The target is a redoxin domain-containing protein from Paenibacillus, or possibly one domain of it.

Here is the target's sequence: MGSLFPEFTLYTGEIVRPADKNGMIVLFLSTTCRSCLDILSRLNTFGESRLNQSVVLCMQGGETEVKTMLEEQQISLPFLLYDSAQKEKFNVSVFPYLYLLSGGGLVVSKGTVRDAKDLGLRLNMDADRIPIDEREGEGA

And here is the minibinder we start from: SALNMLIFFLMLGGMSEREFREFLRMLRRFRAGETEGYTRNQRMMLEFAARNYPDNQEFERMMMRRFRNQ

Every structure and every effect on binding comes from a prediction model, so take them as presumably reasonable guesses, not measurements.

Our first trial makes two mutations in the binder, M5P and G13N. M5, in helix 1, rests against the target's F46, and G13, in the loop that follows, hydrogen-bonds through its backbone to the target's R42. Set against the baseline, for now the starting design, the pair is predicted to underperform. The model cannot place the variant with confidence. Proline may disturb the helix, and the loop may need glycine's flexibility, but we can't tell which matters more.

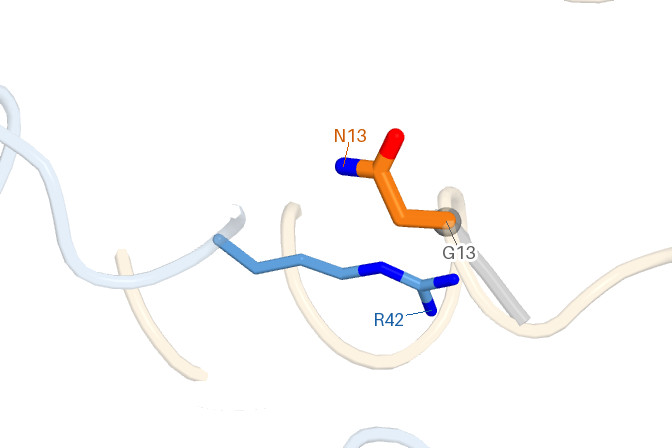
G13N near the target's R42, with the variant laid onto the earlier pose, the old side chain in gray, the new in orange and target residues in blue. Dashes in these pictures mark polar contacts in a single prediction; the text counts only contacts that most of the models share.

Next we try A2V with L10N, both in helix 1. A2 only grazes the target's L51, while L10 lies against its A116, L119 and G120. Predicted binding deteriorates, and no reliable pose emerges. Asparagine brings a polar amide into a greasy patch, which is a plausible cost, though the valine could contribute too.

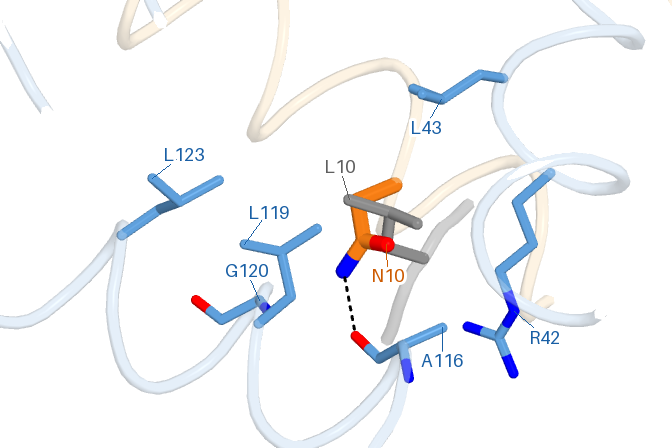
L10N among the target's R42, L43, A116, L119, G120 and L123.

Now take L6F with G13A. The binder's L6 nestles among the target's F46, L51 and L123, and G13 has its backbone bond to R42. The binder with these mutations is predicted to underperform the baseline, and its placement is uncertain. Phenylalanine keeps the hydrophobic character, so the trouble could be its shape, or once again the loss of glycine.

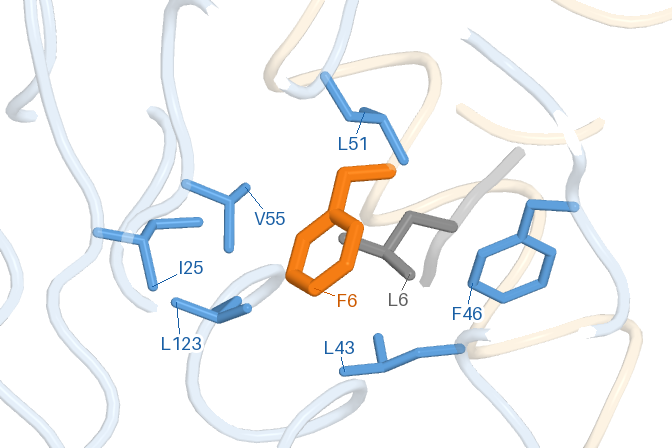
L6F with the target's I25, L43, F46, L51, V55 and L123.

The fourth trial pairs I7D with L10F. I7 covers the target's G120, L123 and N124, right beside L10's patch on A116, L119 and G120. Compared with the baseline, this set is expected to do worse. With no trustworthy pose, we can only infer why: aspartate would bury a charge, and a phenyl ring may not fit where leucine did.

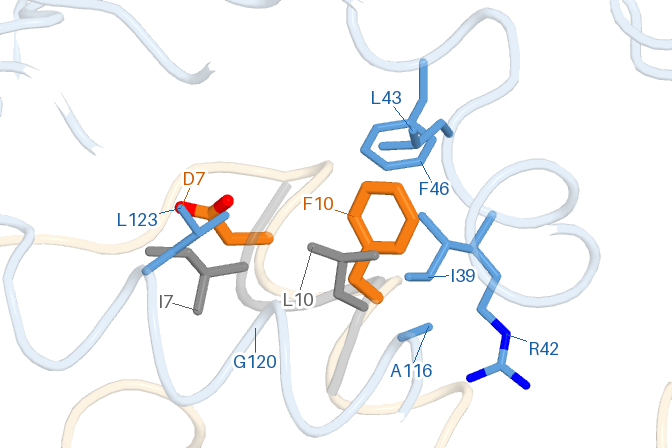
L10F and I7D, laid onto the earlier pose, near the target's R42, F46, A116, G120 and L123.

Staying in helix 1, we try N4A and F9E. N4 has no lasting contact with the target, and F9 leans on the target's F46. Predicted binding improves, so this becomes the baseline. A4 still makes no steady contact, and E9 just brushes the target's T45. Meanwhile, the close approach of like charges between the binder's R66 and the target's R42 disappears. That relief may help, as may alanine's liking for helices, though neither mutation is tested alone.

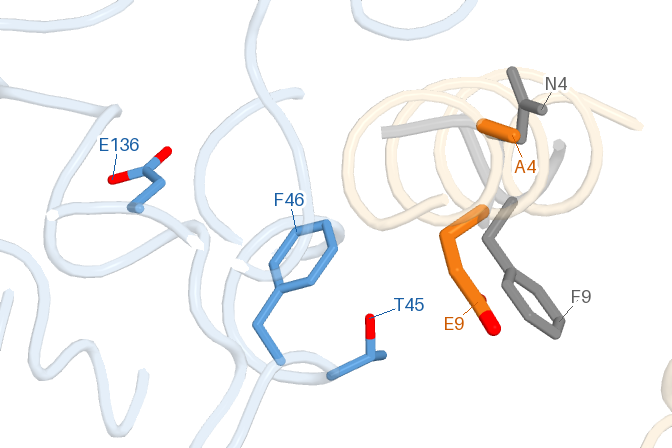
F9E and N4A with the target's T45, F46 and E136.

With those two carried forward, we turn to L6W and I7Y. L6 sits against the target's F46, L51 and L123, and I7 against L123 and N124. This binder is predicted to fall far short of the baseline, and the model finds no convincing pose. Two bulky aromatics side by side probably keep the helix from lying close to the target.

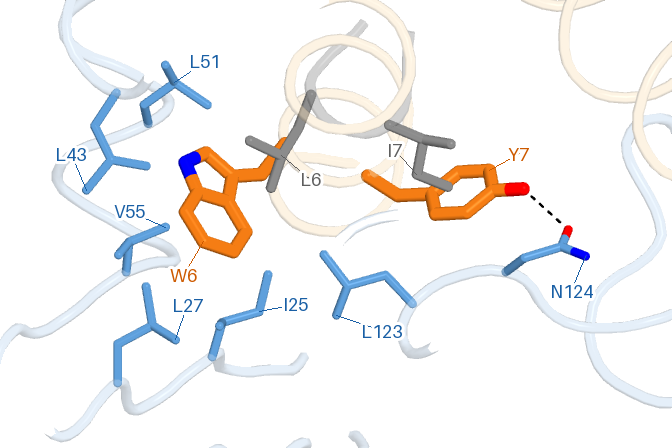
L6W and I7Y facing the target's I25, L43, L51, V55, L123 and N124.

Trial seven combines L3F and R66Y. L3, early in helix 1, contacts the target's A127, while R66, in helix 4, hardly reaches T45. Against the baseline, the pair's predicted standing is far lower. The pose is unreliable, so contacts can't explain the loss. The ring at position 3 may crowd the target, or the tyrosine may unsettle the binder.

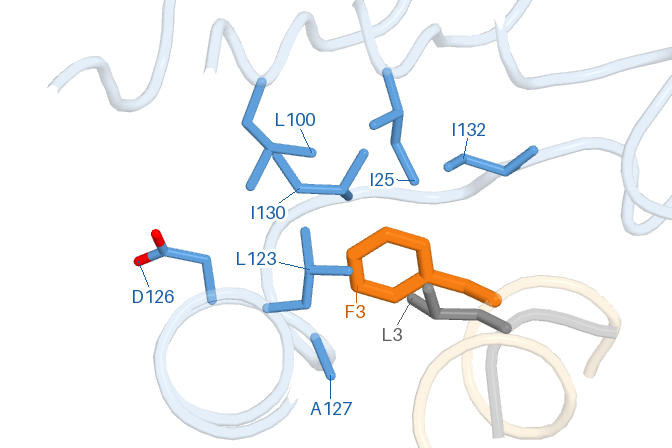
L3F near the target's L123, D126, A127, I130 and I132.

Then come S16T and N41D. S16 is a loop residue with no regular target contact. N41, in helix 3, packs against the target's L121 and hydrogen-bonds to its N124. Modelled binding weakens. T16 likewise has no steady partner, D41 keeps only a glancing touch on N124, and the binder's R40 loses its hydrogen bond to the N124 backbone. A carboxylate presumably suits the neighborhood of a leucine less well than a neutral amide does, though we can't exclude an effect of the threonine.

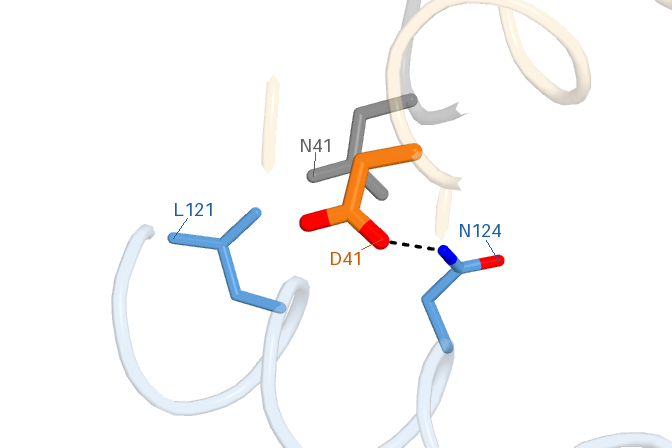
N41D beside the target's L121 and N124.

Back in helix 1, we have L6F with I7A. L6 still touches the target's F46, L51 and L123, and I7 its L123 and N124. The resulting binder is expected to underperform the baseline by a wide margin, with no dependable pose. You might imagine a smaller residue making room for a larger neighbor, but alanine probably just gives up packing while the ring remains a poor fit.

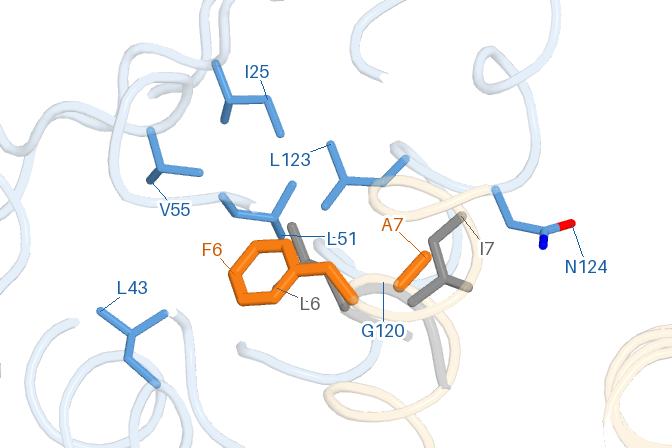
L6F and I7A with the target's L43, L51, V55, G120, L123 and N124.

The tenth trial is I7P with L10I. I7 lies on the target's L123 and N124, and L10 now reaches R42 as well as A116, L119 and G120. This set ranks far below the baseline in the prediction, and cannot be docked with confidence. Proline within a helix removes a backbone hydrogen bond, and isoleucine branches closer to the backbone than leucine, so either could spoil the fit.

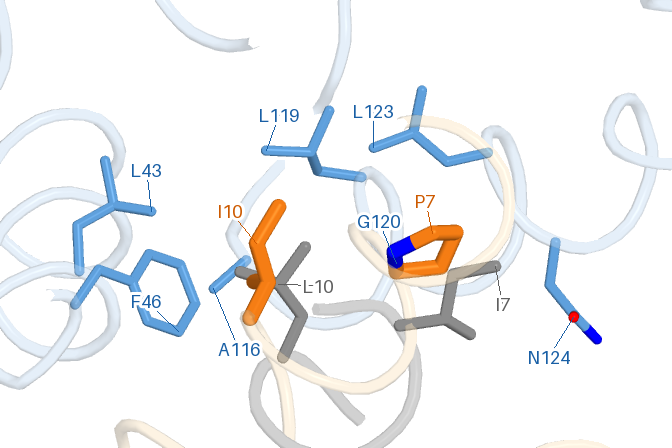
L10I and I7P near the target's F46, A116, L119, G120, L123 and N124.

Now to helix 4, for P54R and N56F. Neither P54 nor N56 is in steady contact with the target. Predicted binding improves greatly, and we have a new baseline. The new side chains make no steady contact either, yet the interface changes. The binder's E9 now packs against the target's R42, M11 against N124, and M44 against L121, while R40 and N41 give up their hydrogen bonds to N124. The effect seems indirect: replacing proline may steady helix 4, or phenylalanine may improve the binder's own packing. The contacts don't tell us which.

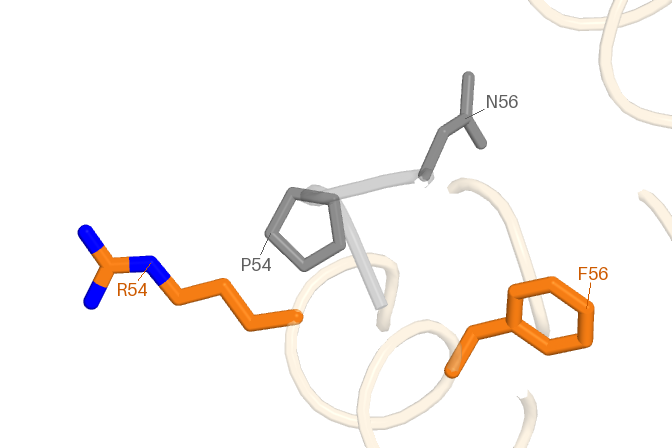
P54R and N56F, with the old binder laid onto the new pose and no target residue close enough to draw.

Keeping both, we try F48Y and R51Q in helix 3. F48 rests on the target's N124, which R51 only skims. The binder with this pair is predicted to do far worse than the baseline. Neither new residue holds on to the target, and the packing just gained by E9, M11 and M44 is gone. The binder's S1 and L3 pick up hydrogen bonds to the target's D133, and R40 regains its bond to N124. Apparently those bonds don't make up for the lost packing.

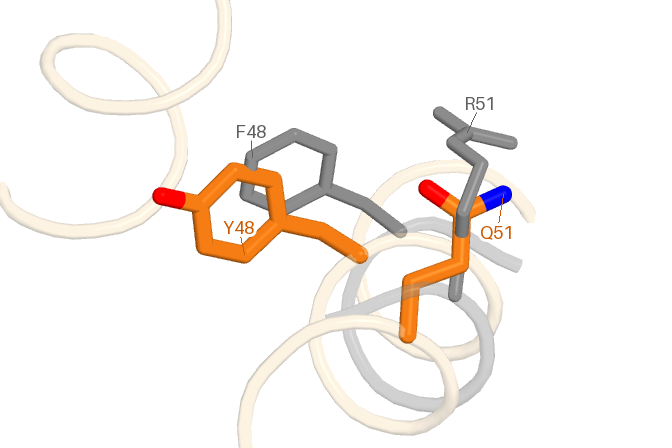
F48Y and R51Q, with the old binder laid onto the new pose and no target residue near enough to show.

Trial thirteen brings L6H and L10M. L6 contacts the target's F46 and L51. L10 contacts R42, A116, L119 and G120, and shares a backbone hydrogen bond with K117. Set beside the baseline, the pair is predicted to underperform badly, and the pose is in doubt. Histidine is polar for such an oily spot, and flexible methionine may fill the other site less snugly than leucine.

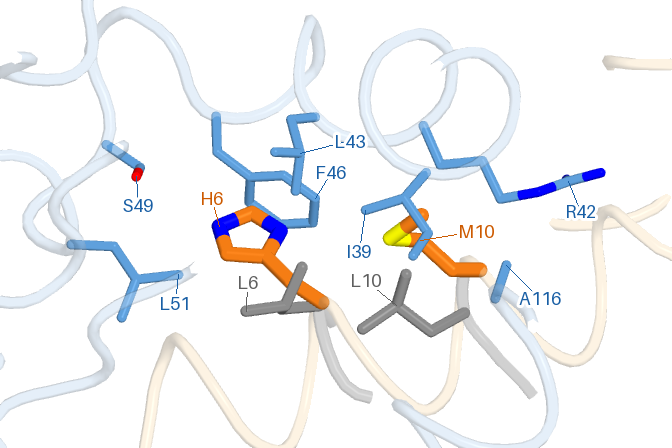
L10M and L6H, laid onto the earlier pose, near the target's R42, L43, F46, L51 and A116.

Next is L10V with R66Y. L10 has the contacts we just saw, and R66 barely meets the target's T45. Computed binding deteriorates sharply. V10 still touches the target's A116, L119 and G120, but trades the backbone bond to K117 for one to R42, and Y66 has no stable contact. The binder's M5 and L6 come off F46, and M11 comes off N124. In exchange, A2 and L3 hydrogen-bond to the target's D133, and E58 forms a salt bridge with its R50. Valine may seat the helix differently, but both variants carrying R66Y fare badly, so the blame may be shared.

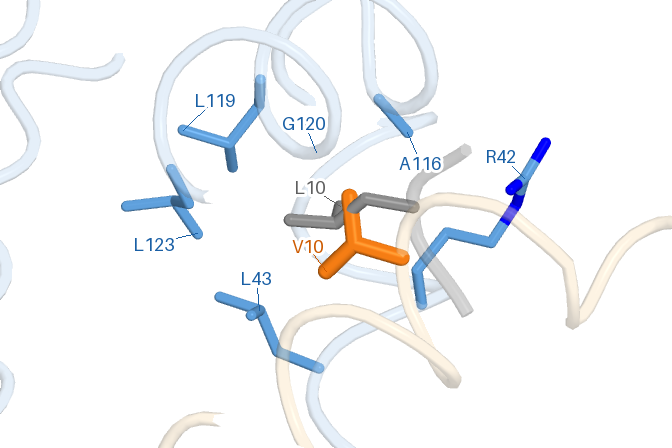
L10V among the target's R42, L43, A116, L119, G120 and L123.

Now consider A2P and N41R. In this baseline, A2 packs against the target's L51, and N41 against its L121. The binder with these mutations is expected to trail the baseline by a long way, and no pose is convincing. Proline is often tolerated at the start of a helix, though it may alter the fit here. Position 41 has now taken either charge in a losing design, which hints that it prefers a neutral residue.

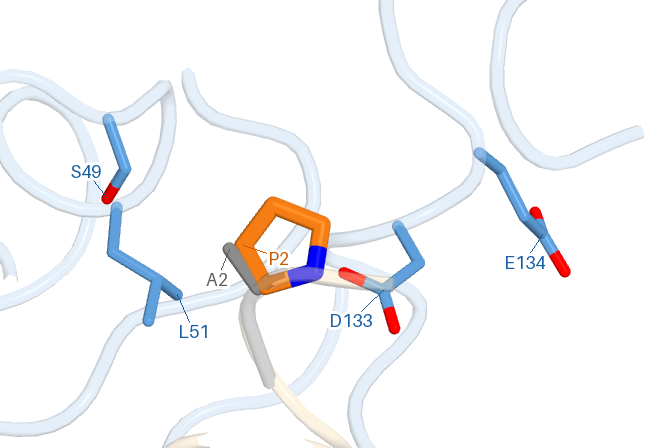
A2P near the target's S49, L51, D133 and E134.

Trial sixteen joins L6V and F48I. L6 lies against the target's F46 and L51, and F48 against its N124. This set's predicted standing is far below the baseline's. The binder shifts: V6 touches the target's R50 and L51, and I48 has no lasting contact. M5 leaves F46, L10 leaves R42, and N41 leaves L121. The shorter, branched side chains probably can't reach the surfaces that held the original pose.

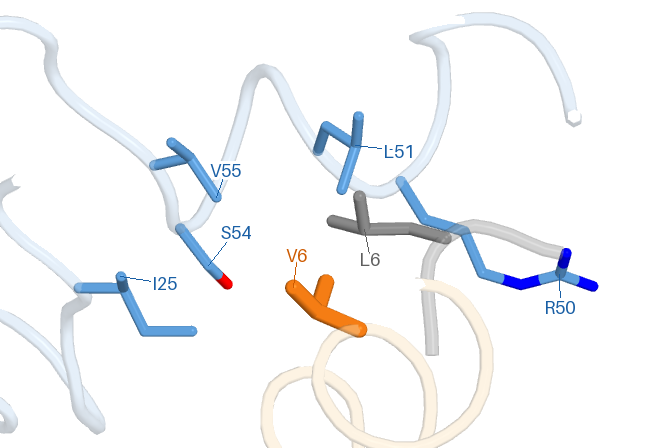
L6V with the target's I25, R50, L51, S54 and V55, the old binder laid onto the new pose.

So the best design overall comes from trial eleven and carries N4A, F9E, P54R and N56F. It is predicted to bind far better than the starting design, and its modelled interface is confident.

Here is its sequence: SALAMLIFELMLGGMSEREFREFLRMLRRFRAGETEGYTRNQRMMLEFAARNYRDFQEFERMMMRRFRNQ

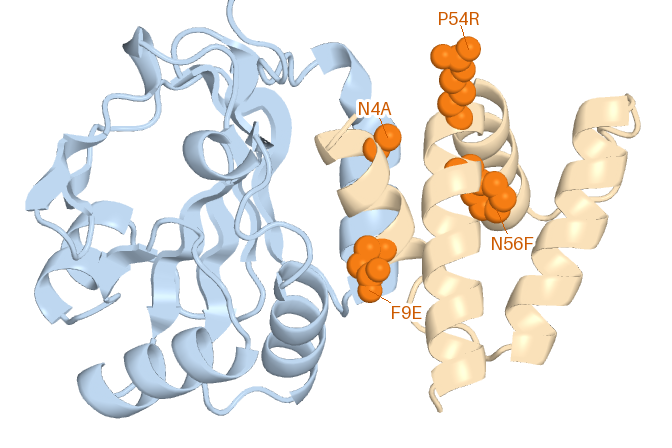
The whole final complex, with the target in pale blue, the binder in pale orange and the side chains that differ from the start as orange spheres.

What does this target want from a binder? The predictions favor a close-fitting, largely hydrophobic face on helix 1. That means leucine at 6 against the target's F46 and L51, isoleucine at 7 against L123 and N124, and leucine at 10 against R42, A116, L119 and G120. The binder's A2, M5 and M11 extend that face. Around the target's R42, the predictions favor glycine at 13 for its backbone bond, and glutamate at 9, which forms a salt bridge with R42 in the final model.

On helix 3, they favor neutral N41 against the target's L121, methionines at 44 and 45 against L121, M125 and K117, and phenylalanine at 48 against N124. Away from the interface, they favor arginine at 54 together with phenylalanine at 56.

They argue against proline in helix 1, a charge at 41, tyrosine at 66, and polar, aromatic or shortened replacements at 6, 7 and 10. Since every mutation came with a partner, these are leads rather than verdicts on single residues. The broader pattern is that the predictions favor keeping the packing intact over trading it for new hydrogen bonds at the rim.